# Side-chain edits in a minibinder against a UspA domain

## The target and its site

The target was a UspA (universal stress protein A) domain-containing protein from *Furfurilactobacillus siliginis*, possibly represented here by a single domain. The starting design was a 68-residue minibinder.

Target sequence: MAAMSETRKQVLVAVDMSRHANVVVDFAIYVARKTGLGMLITYVINESAYHMDADDPNLSRVINSESDFAHRQLEEFAQRAQKRGVDDCDIQVLYGNPKEVLVHAASAAIIDHVIIGAHGKHSVSDTVIGSTTDFVVYRSSKTVTVVKS

Starting binder sequence: MKEGWRLEVSEKNGRIHIKLRDGDRVLVVATFIKGRLKELLFNRPEVGVDWLEFIREARKAFEEYISR

Backbone model:
């Protein structure tokens, strides 16, 4: 059993593999340190985005390549968090439609809060965000912090 | 929160927005839907607005607004 709480809650940190992921992760580390929450750094592979037949041998190759890259990147983010004092930092790579997968992942009782990046869609309104982010904000039962870069 | 920063409250389409401004710059927006805090948009994260402090101020402003 842990020395403190048996059910330490986590912030779900949804990242893509863009350069903005660093801003989102750094913000999440800051939040985790202020709150005592753990981190669950999450990336979603959308297999259907490749528009390939399920039995196409190249599909497996490109999915495996994306998975390998995502795991390496998420592990680096987790190491950064741990070096900065966030001792409860897990990673996960999930598969499916990002909108539905992220809402479902956020629904877990251990998830207290969601942190996700914006894709820079605020040219005429400071409330306009990307479609995946917007979907998660409105469909999740959890509060969502959106970080613009 | 720093001197010169102001909170603005507005309501549109059943949503209550609590905006933290520094002059014409919007720093953070909290959005309440059906009485619940749904979204915190950090429009300028580099400014370093305190996450916990802002949430407390936004909830306070929300409660004051709905009690009018």
């Amino acid at each position: 059993m842990a020395a403190m709480s048996e059910t330490r809650k986590q912030v779900l940190v949804a990242v893509d593999m863009s350069r903005h992921a660093n801003v989102v992760v750094d913000f999440a580390i800051y939040v985790a340190r202020k709150t005592g929450l753990g981190m669950l750094i999450t990336y979603v592979i959308n297999e259907s985005a490749y528009h390939m037949d399920a039995d196409d041998p190249n599909l497996s190759r490109v999915i495996n390549s994306e998975s390998d890259f995502a795991h390496r990147q998420l592990e680096e983010f987790a190491q950064r968090a741990q070096k900065r004092g966030v001792d409860d930092c897990d990673i996960q790579v999930l598969y499916g439609n990002p909108k539905e997968v992220l809402v479902h992942a956020a629904s877990a009782a251990i998830i207290d809060h969601v942190i996700i990046g914006a894709h820079g869609k605020h040219s005429v309104s400071d409330t306009v965000i990307g479609s995946t982010t917007d979907f998660v904000v409105y469909r999740s039962s959890k509060t969502v912090t959106v970080v613009k870069s | 929160m720093k001197e010169g920063w102001r909170l603005e409250v507005s309501e549109k389409n059943g949503r209550i927005h609590i905006k933290l401004r520094d002059g014409d710059r919007v720093l953070v927006v909290a959005t309440f839907i059906k009485g619940r805090l749904k979204e915190l948009l950090f429009n300028r994260p580099e400014v370093g607005v305190d996450w916990l402090e802002f949430i407390r101020e936004a909830r306070k402003a929300f409660e004051e607004y709905i009690s009018r």

The site comprised the target's C-terminal strand (V144 to K148), a helical face running from V23 to T35, the helical residues V137 and Y138, and loop residues including H113 and T143. In the starting design, the binder's fourth strand paired with that target strand, and its helix began against the helical face.

All structures and effects described here were computed, and none rests on a binding measurement. Each mutant combined several binder edits and was compared with the reference, the best design up to that point.

## L37F, F42L and P45Y

This mutant was predicted to weaken binding greatly. In the reference, binder L37 lay against target T143, the strand residue F42 against target F27 and T145, and the loop residue P45 against target F27, V147 and K148. The mutant had no reliable pose, so lost aromatic packing at 42 and crowding at 37 or 45 remained only possibilities.

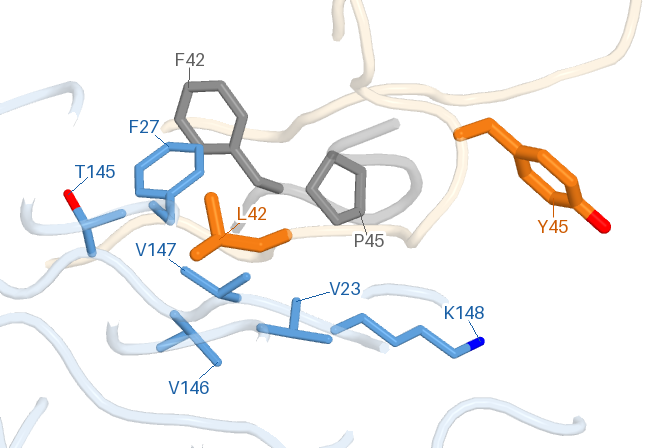
F42L and P45Y overlaid on the reference pose near target F27, T145 and K148, with old side chains gray, new ones orange and target residues blue. These views use one predicted model apiece and draw its polar contacts as dashes; a bond that most other predictions lack is treated as absent in the text.

## E39M, L40M and N43M

Together, these edits were predicted to strengthen binding, and the mutant became the reference. Binder M39 touched target V137 and V146 as the glutamate had, but plausibly suited these nonpolar neighbours better because it carried no charge. In the binder's loop, M43 rested against target K148, which asparagine had only grazed, and V49 gained a backbone hydrogen bond to target Y30. M40 kept the strand pairing but lost leucine's contact with target T145.

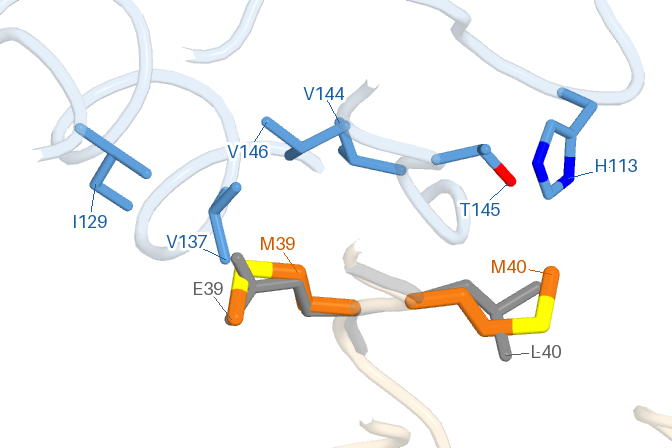
E39M and L40M beside target V137, V144, T145 and V146.

## L37K, M39F and V49I

A large weakening of binding was predicted here. The edits put a charge where leucine had met target T143, a rigid ring where methionine had met target V137 and V146, and extra bulk at the loop position bonded to target Y30. No dependable complex emerged to show which mattered.

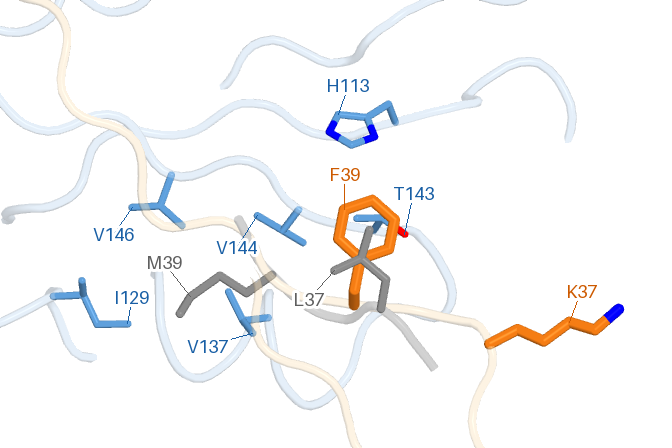
M39F and L37K superimposed on the reference pose near target V137, T143 and V146.

## R15F, L37P and L41F

These edits were predicted to weaken binding sharply. In the reference, binder R15 only brushed target Y138, while L41 lay against target V146 and K148. The mutant's placement was uncertain, but proline lacks an amide hydrogen and fits strands poorly, so L37P may have disturbed the backbone bond to target T143.

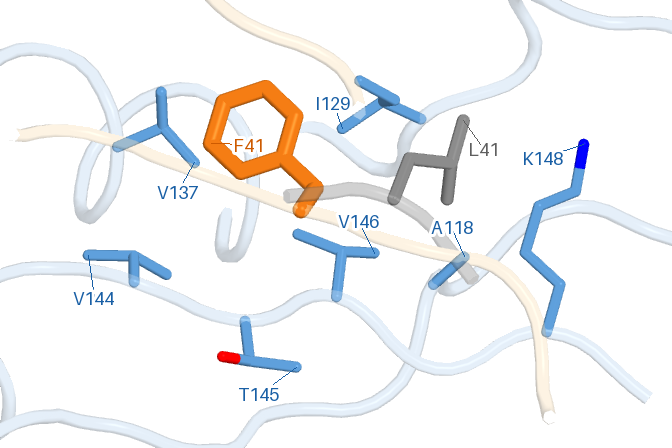
L41F near target V146 and K148.

## L37P, M39I and L41I

Predicted binding was again much weaker, with no trustworthy pose. Besides the proline, this mutant placed β-branched isoleucines at the binder positions flanking target V146. Isoleucine generally favours strands, but here it did not make up for whatever was lost.

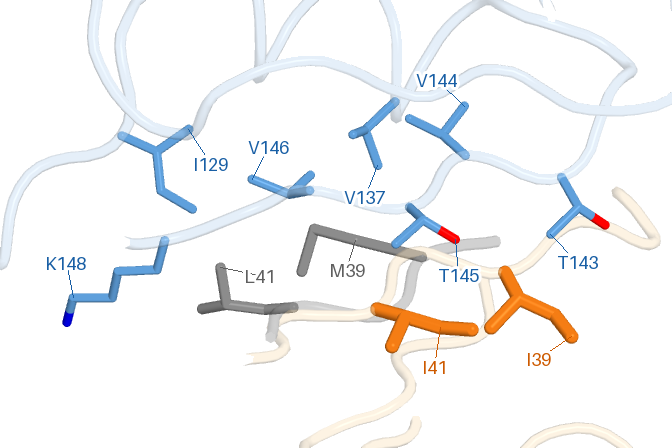
L41I and M39I near target V137, V146 and K148.

## L37P, F42V and D50S

This combination was predicted to weaken binding severely and could not be placed with confidence. Valine removed the ring that had met target F27 and T145, and serine removed the charge that had paired with target K34. Neither loss could be separated from the effect of the proline.

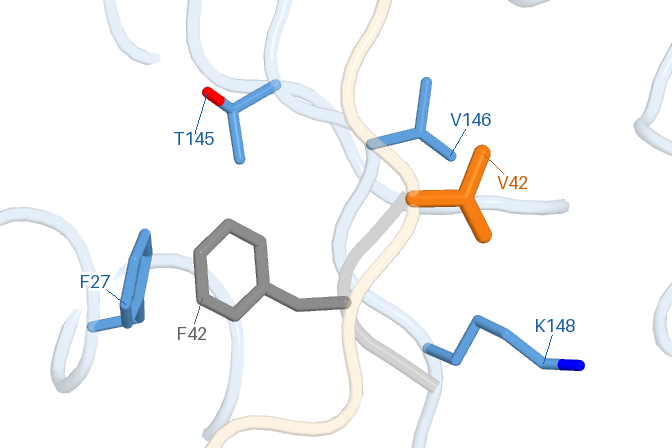
F42V near target F27 and T145.

## M39I, G48I and L52M

Binding was predicted to weaken greatly, although this mutant retained a pose. Binder I39 touched target V137 but no longer V146, suggesting that it lacked methionine's reach. In the loop, I48 gained packing on target Y30, while the helix residue M52 only skimmed target K34 and T35, where leucine had sat against T35.

Elsewhere, binder P45 moved from target F27 to V23, L37 lost its packing on target T143, and W51 lost its hydrogen bond to target T145. M40 gained contact with that threonine, but the gains apparently did not offset the losses.

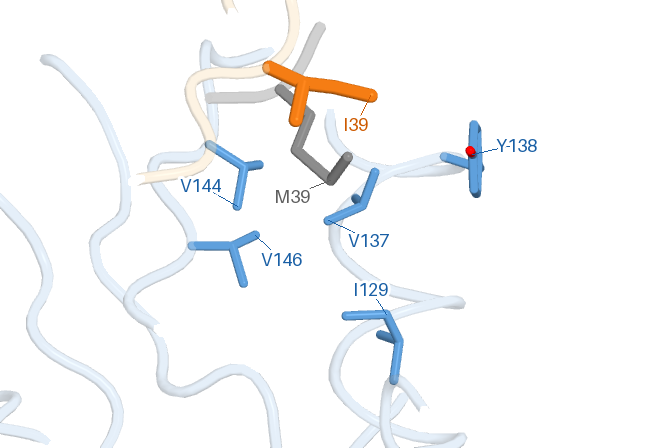
M39I beside target V137 and V146.

## M40A, L41M and P45T

The prediction for these edits was far weaker binding. Alanine shortened a side chain in the middle of the paired strand, methionine replaced the leucine against target V146 and K148, and threonine loosened the loop beside target F27. Without a credible pose, the cause stayed unresolved.

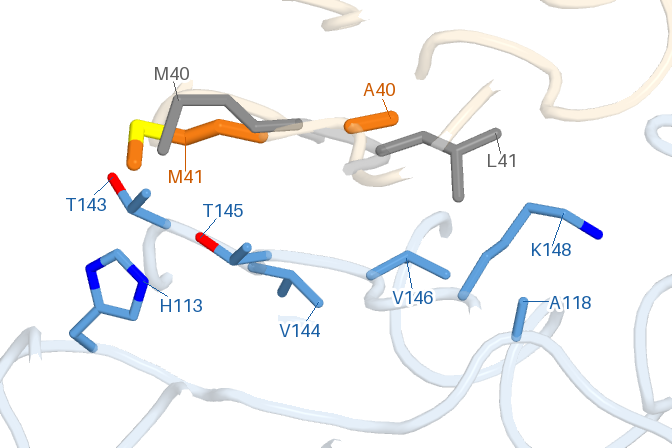
M40A and L41M near target V144, T145 and V146.

## M40R, L41F and L52Y

This mutant was likewise predicted to weaken binding greatly. It introduced a charge into the paired strand and rings in place of the leucines touching target V146 and T35. Charge burial or crowding could have been responsible, but no reliable pose was available to check.

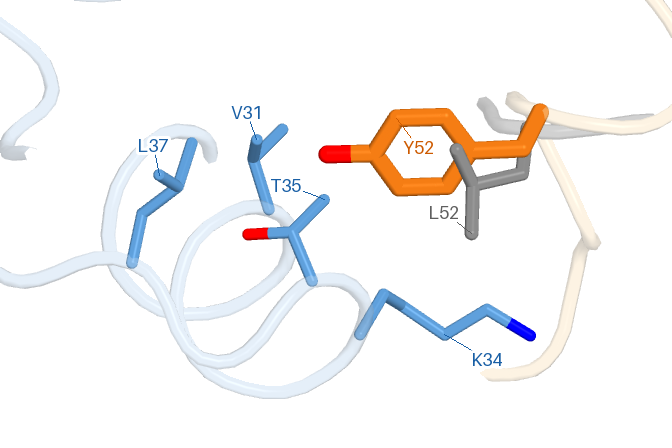
L52Y overlaid on the reference pose near target V31, K34 and T35.

## L37S, L41I and M43Y

These edits were predicted to weaken binding substantially. The binder's strand slipped along the target: I41 took over the backbone bonds to target V144 and V146 from position 40, and Y43 assumed the role of F42 against target F27, V146 and K148. Binder S37 hardly reached target T143, and M39 left target V137 and V146. Because backbone bonds can form in several alignments, the original side chains had probably helped to set the register.

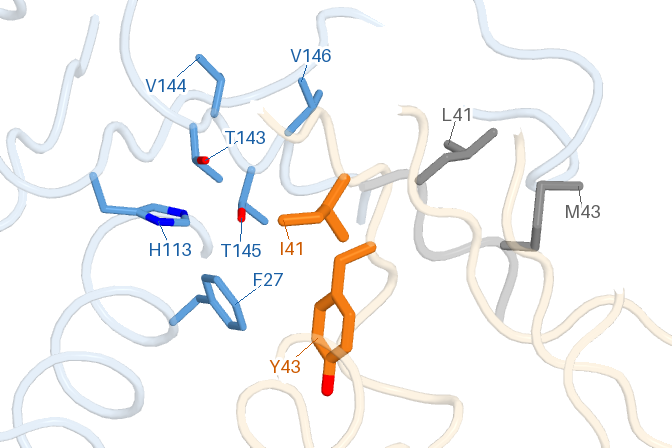
L41I and M43Y near target F27, V144 and V146, with the earlier binder overlaid on the mutant's pose.

## R36E, M40L and R68Q

This set was predicted to strengthen binding and was carried forward as the reference. Restoring leucine at binder position 40 recovered the contact with target T145 and preserved the strand pairing. That was the likeliest structural explanation, although it was not isolated. Positions 36 and 68 made no persistent target contact before or after, but their edits made the binder's net charge more negative.

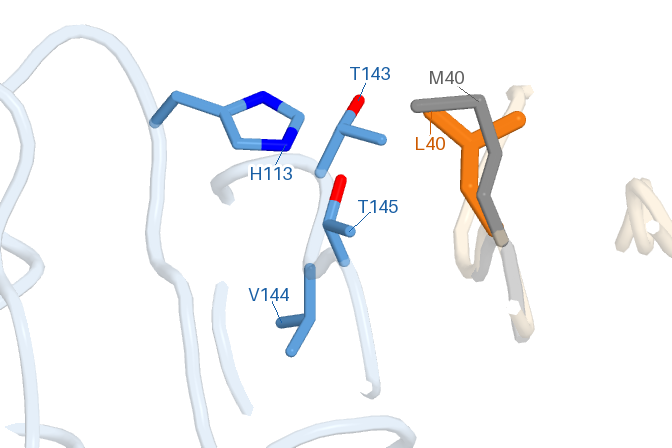
M40L beside target V144 and T145.

## M39F, G48K and D50S

Much weaker binding was predicted for this mutant. Binder F39 kept target V137 but exchanged V146 for V144, and S50 gave up the salt bridge to target K34. K48 and S50 merely grazed target Y30. As in the G48I mutant, binder P45 moved from target F27 to V23, hinting that glycine helped to shape this loop.

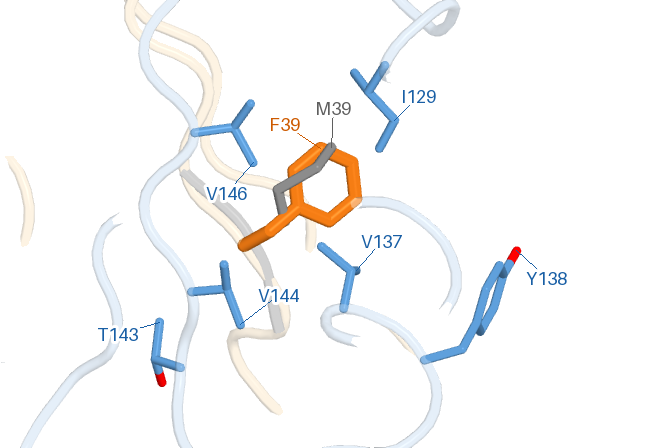
M39F among target V137, V144 and V146.

## H17F, R44Y and W51Y

These edits were predicted to strengthen binding, giving a new reference. At the start of the binder's helix, W51 had packed against target F27, V31, T35 and H113 and hydrogen-bonded to T145. Y51 kept that bond, added one to target H113, and packed against target F27, Y30, V31, T35 and T145, with a backbone bond to Y30. A ring with a hydroxyl tip seemed well matched to this partly polar pocket.

Binder R15 also gained a hydrogen bond to target Y138. Positions 17 and 44 had no lasting target contact, though indirect contributions could not be excluded.

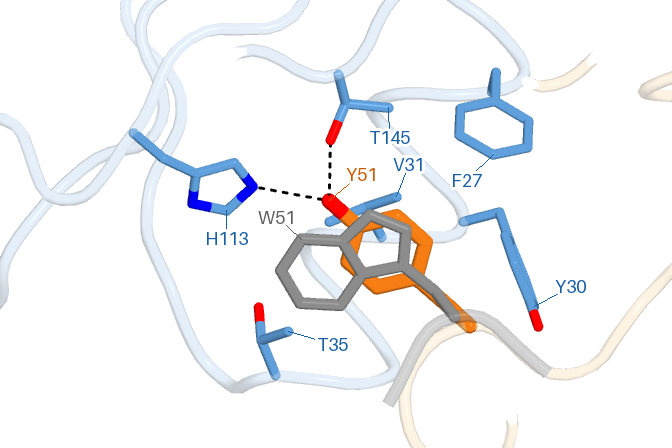
W51Y among target F27, Y30, V31, H113 and T145.

## L37S, L40M and D50Q

A steep weakening of binding was predicted, and the pose was unreliable. The edits replaced the leucines against target T143 and T145 and removed the charge facing target K34. An earlier reference had accommodated M40, which made the other edits the stronger suspects.

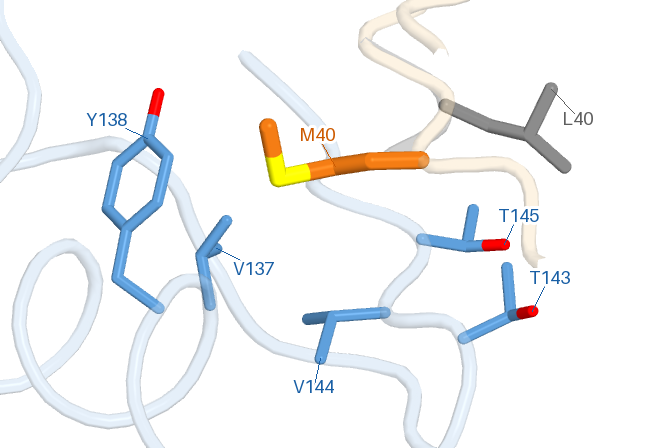
L40M superimposed on the reference pose near target V144 and T145.

## L37N, K38N and Y51L

This mutant was predicted to weaken binding heavily. Asparagine, a poor strand former, replaced both the leucine at target T143 and the lysine that had bonded to the backbones of target S140 and V144. L51 offered the pocket neither a ring nor a hydroxyl. No convincing pose distinguished these effects.

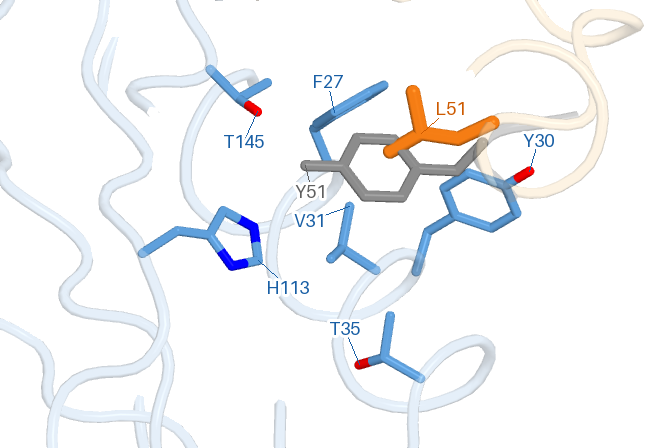
Y51L overlaid on the reference pose near target F27, H113 and T145.

## L41G, F42Y and Y51F

These edits were predicted to weaken binding, though less drastically. Binder G41 scarcely touched target V146, whereas leucine had packed against it and T127, and M43 lost contact with target K148. Y42 reproduced the contacts of phenylalanine. F51 stayed in the pocket but lost the hydrogen bonds to target H113 and T145 and its packing on F27 and T145, consistent with a useful role for the hydroxyl.

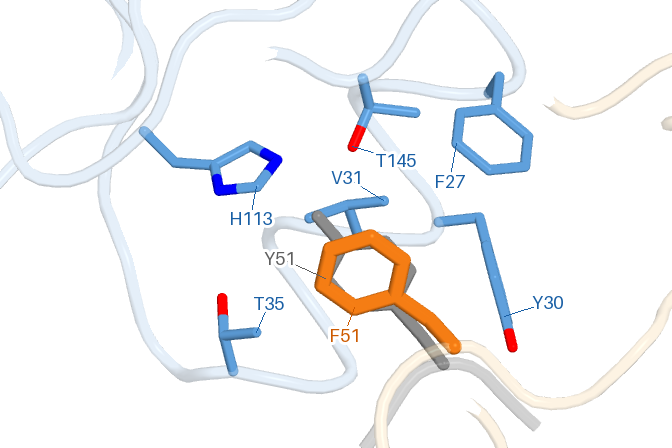
Y51F among target Y30, V31, H113 and T145.

## The resulting design

The best design carried H17F, R36E, E39M, N43M, R44Y, W51Y and R68Q, with leucine restored at position 40. It was predicted to bind far more strongly than the starting design, and its interface was modelled with confidence.

Final binder sequence: MKEGWRLEVSEKNGRIFIKLRDGDRVLVVATFIKGELKMLLFMYPEVGVDYLEFIREARKAFEEYISQ

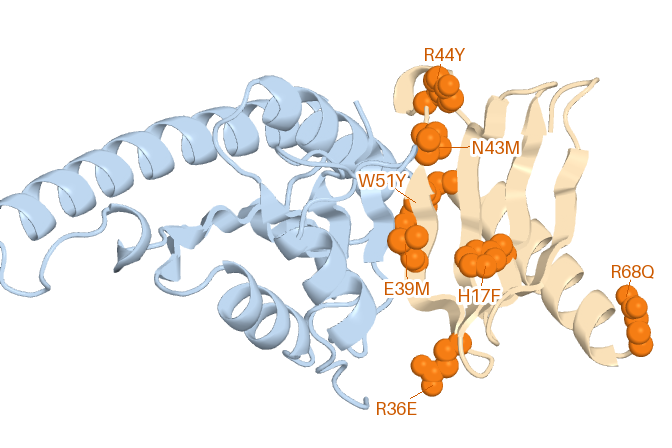
The final complex, with the target pale blue, the binder pale orange and side chains that differ from the start shown as orange spheres.

## What the target wants from a binder

The predictions favoured a binder strand paired in register with target V144 to K148 through K38, L40 and F42. Its preferred side chains were largely nonpolar: leucine at 37 against target T143, flexible methionine at 39 across target V137 and V146, leucines at 40 and 41 against target T145 and V146, and a ring at 42 against target F27. Beyond the strand, they favoured M43 on target K148, P45 on target F27, an acid at 50 opposite target K34, and L52 on target T35. Tyrosine at 51 supplied both packing and hydrogen bonds to target H113 and T145, while binder R15 and I33 covered target Y138.

The predictions argued against replacing binder L37, L41 or G48, placing isoleucine or phenylalanine at 39, neutralising D50, or removing the hydroxyl at 51. Because no edit was tested alone, these preferences were inferences from combined changes.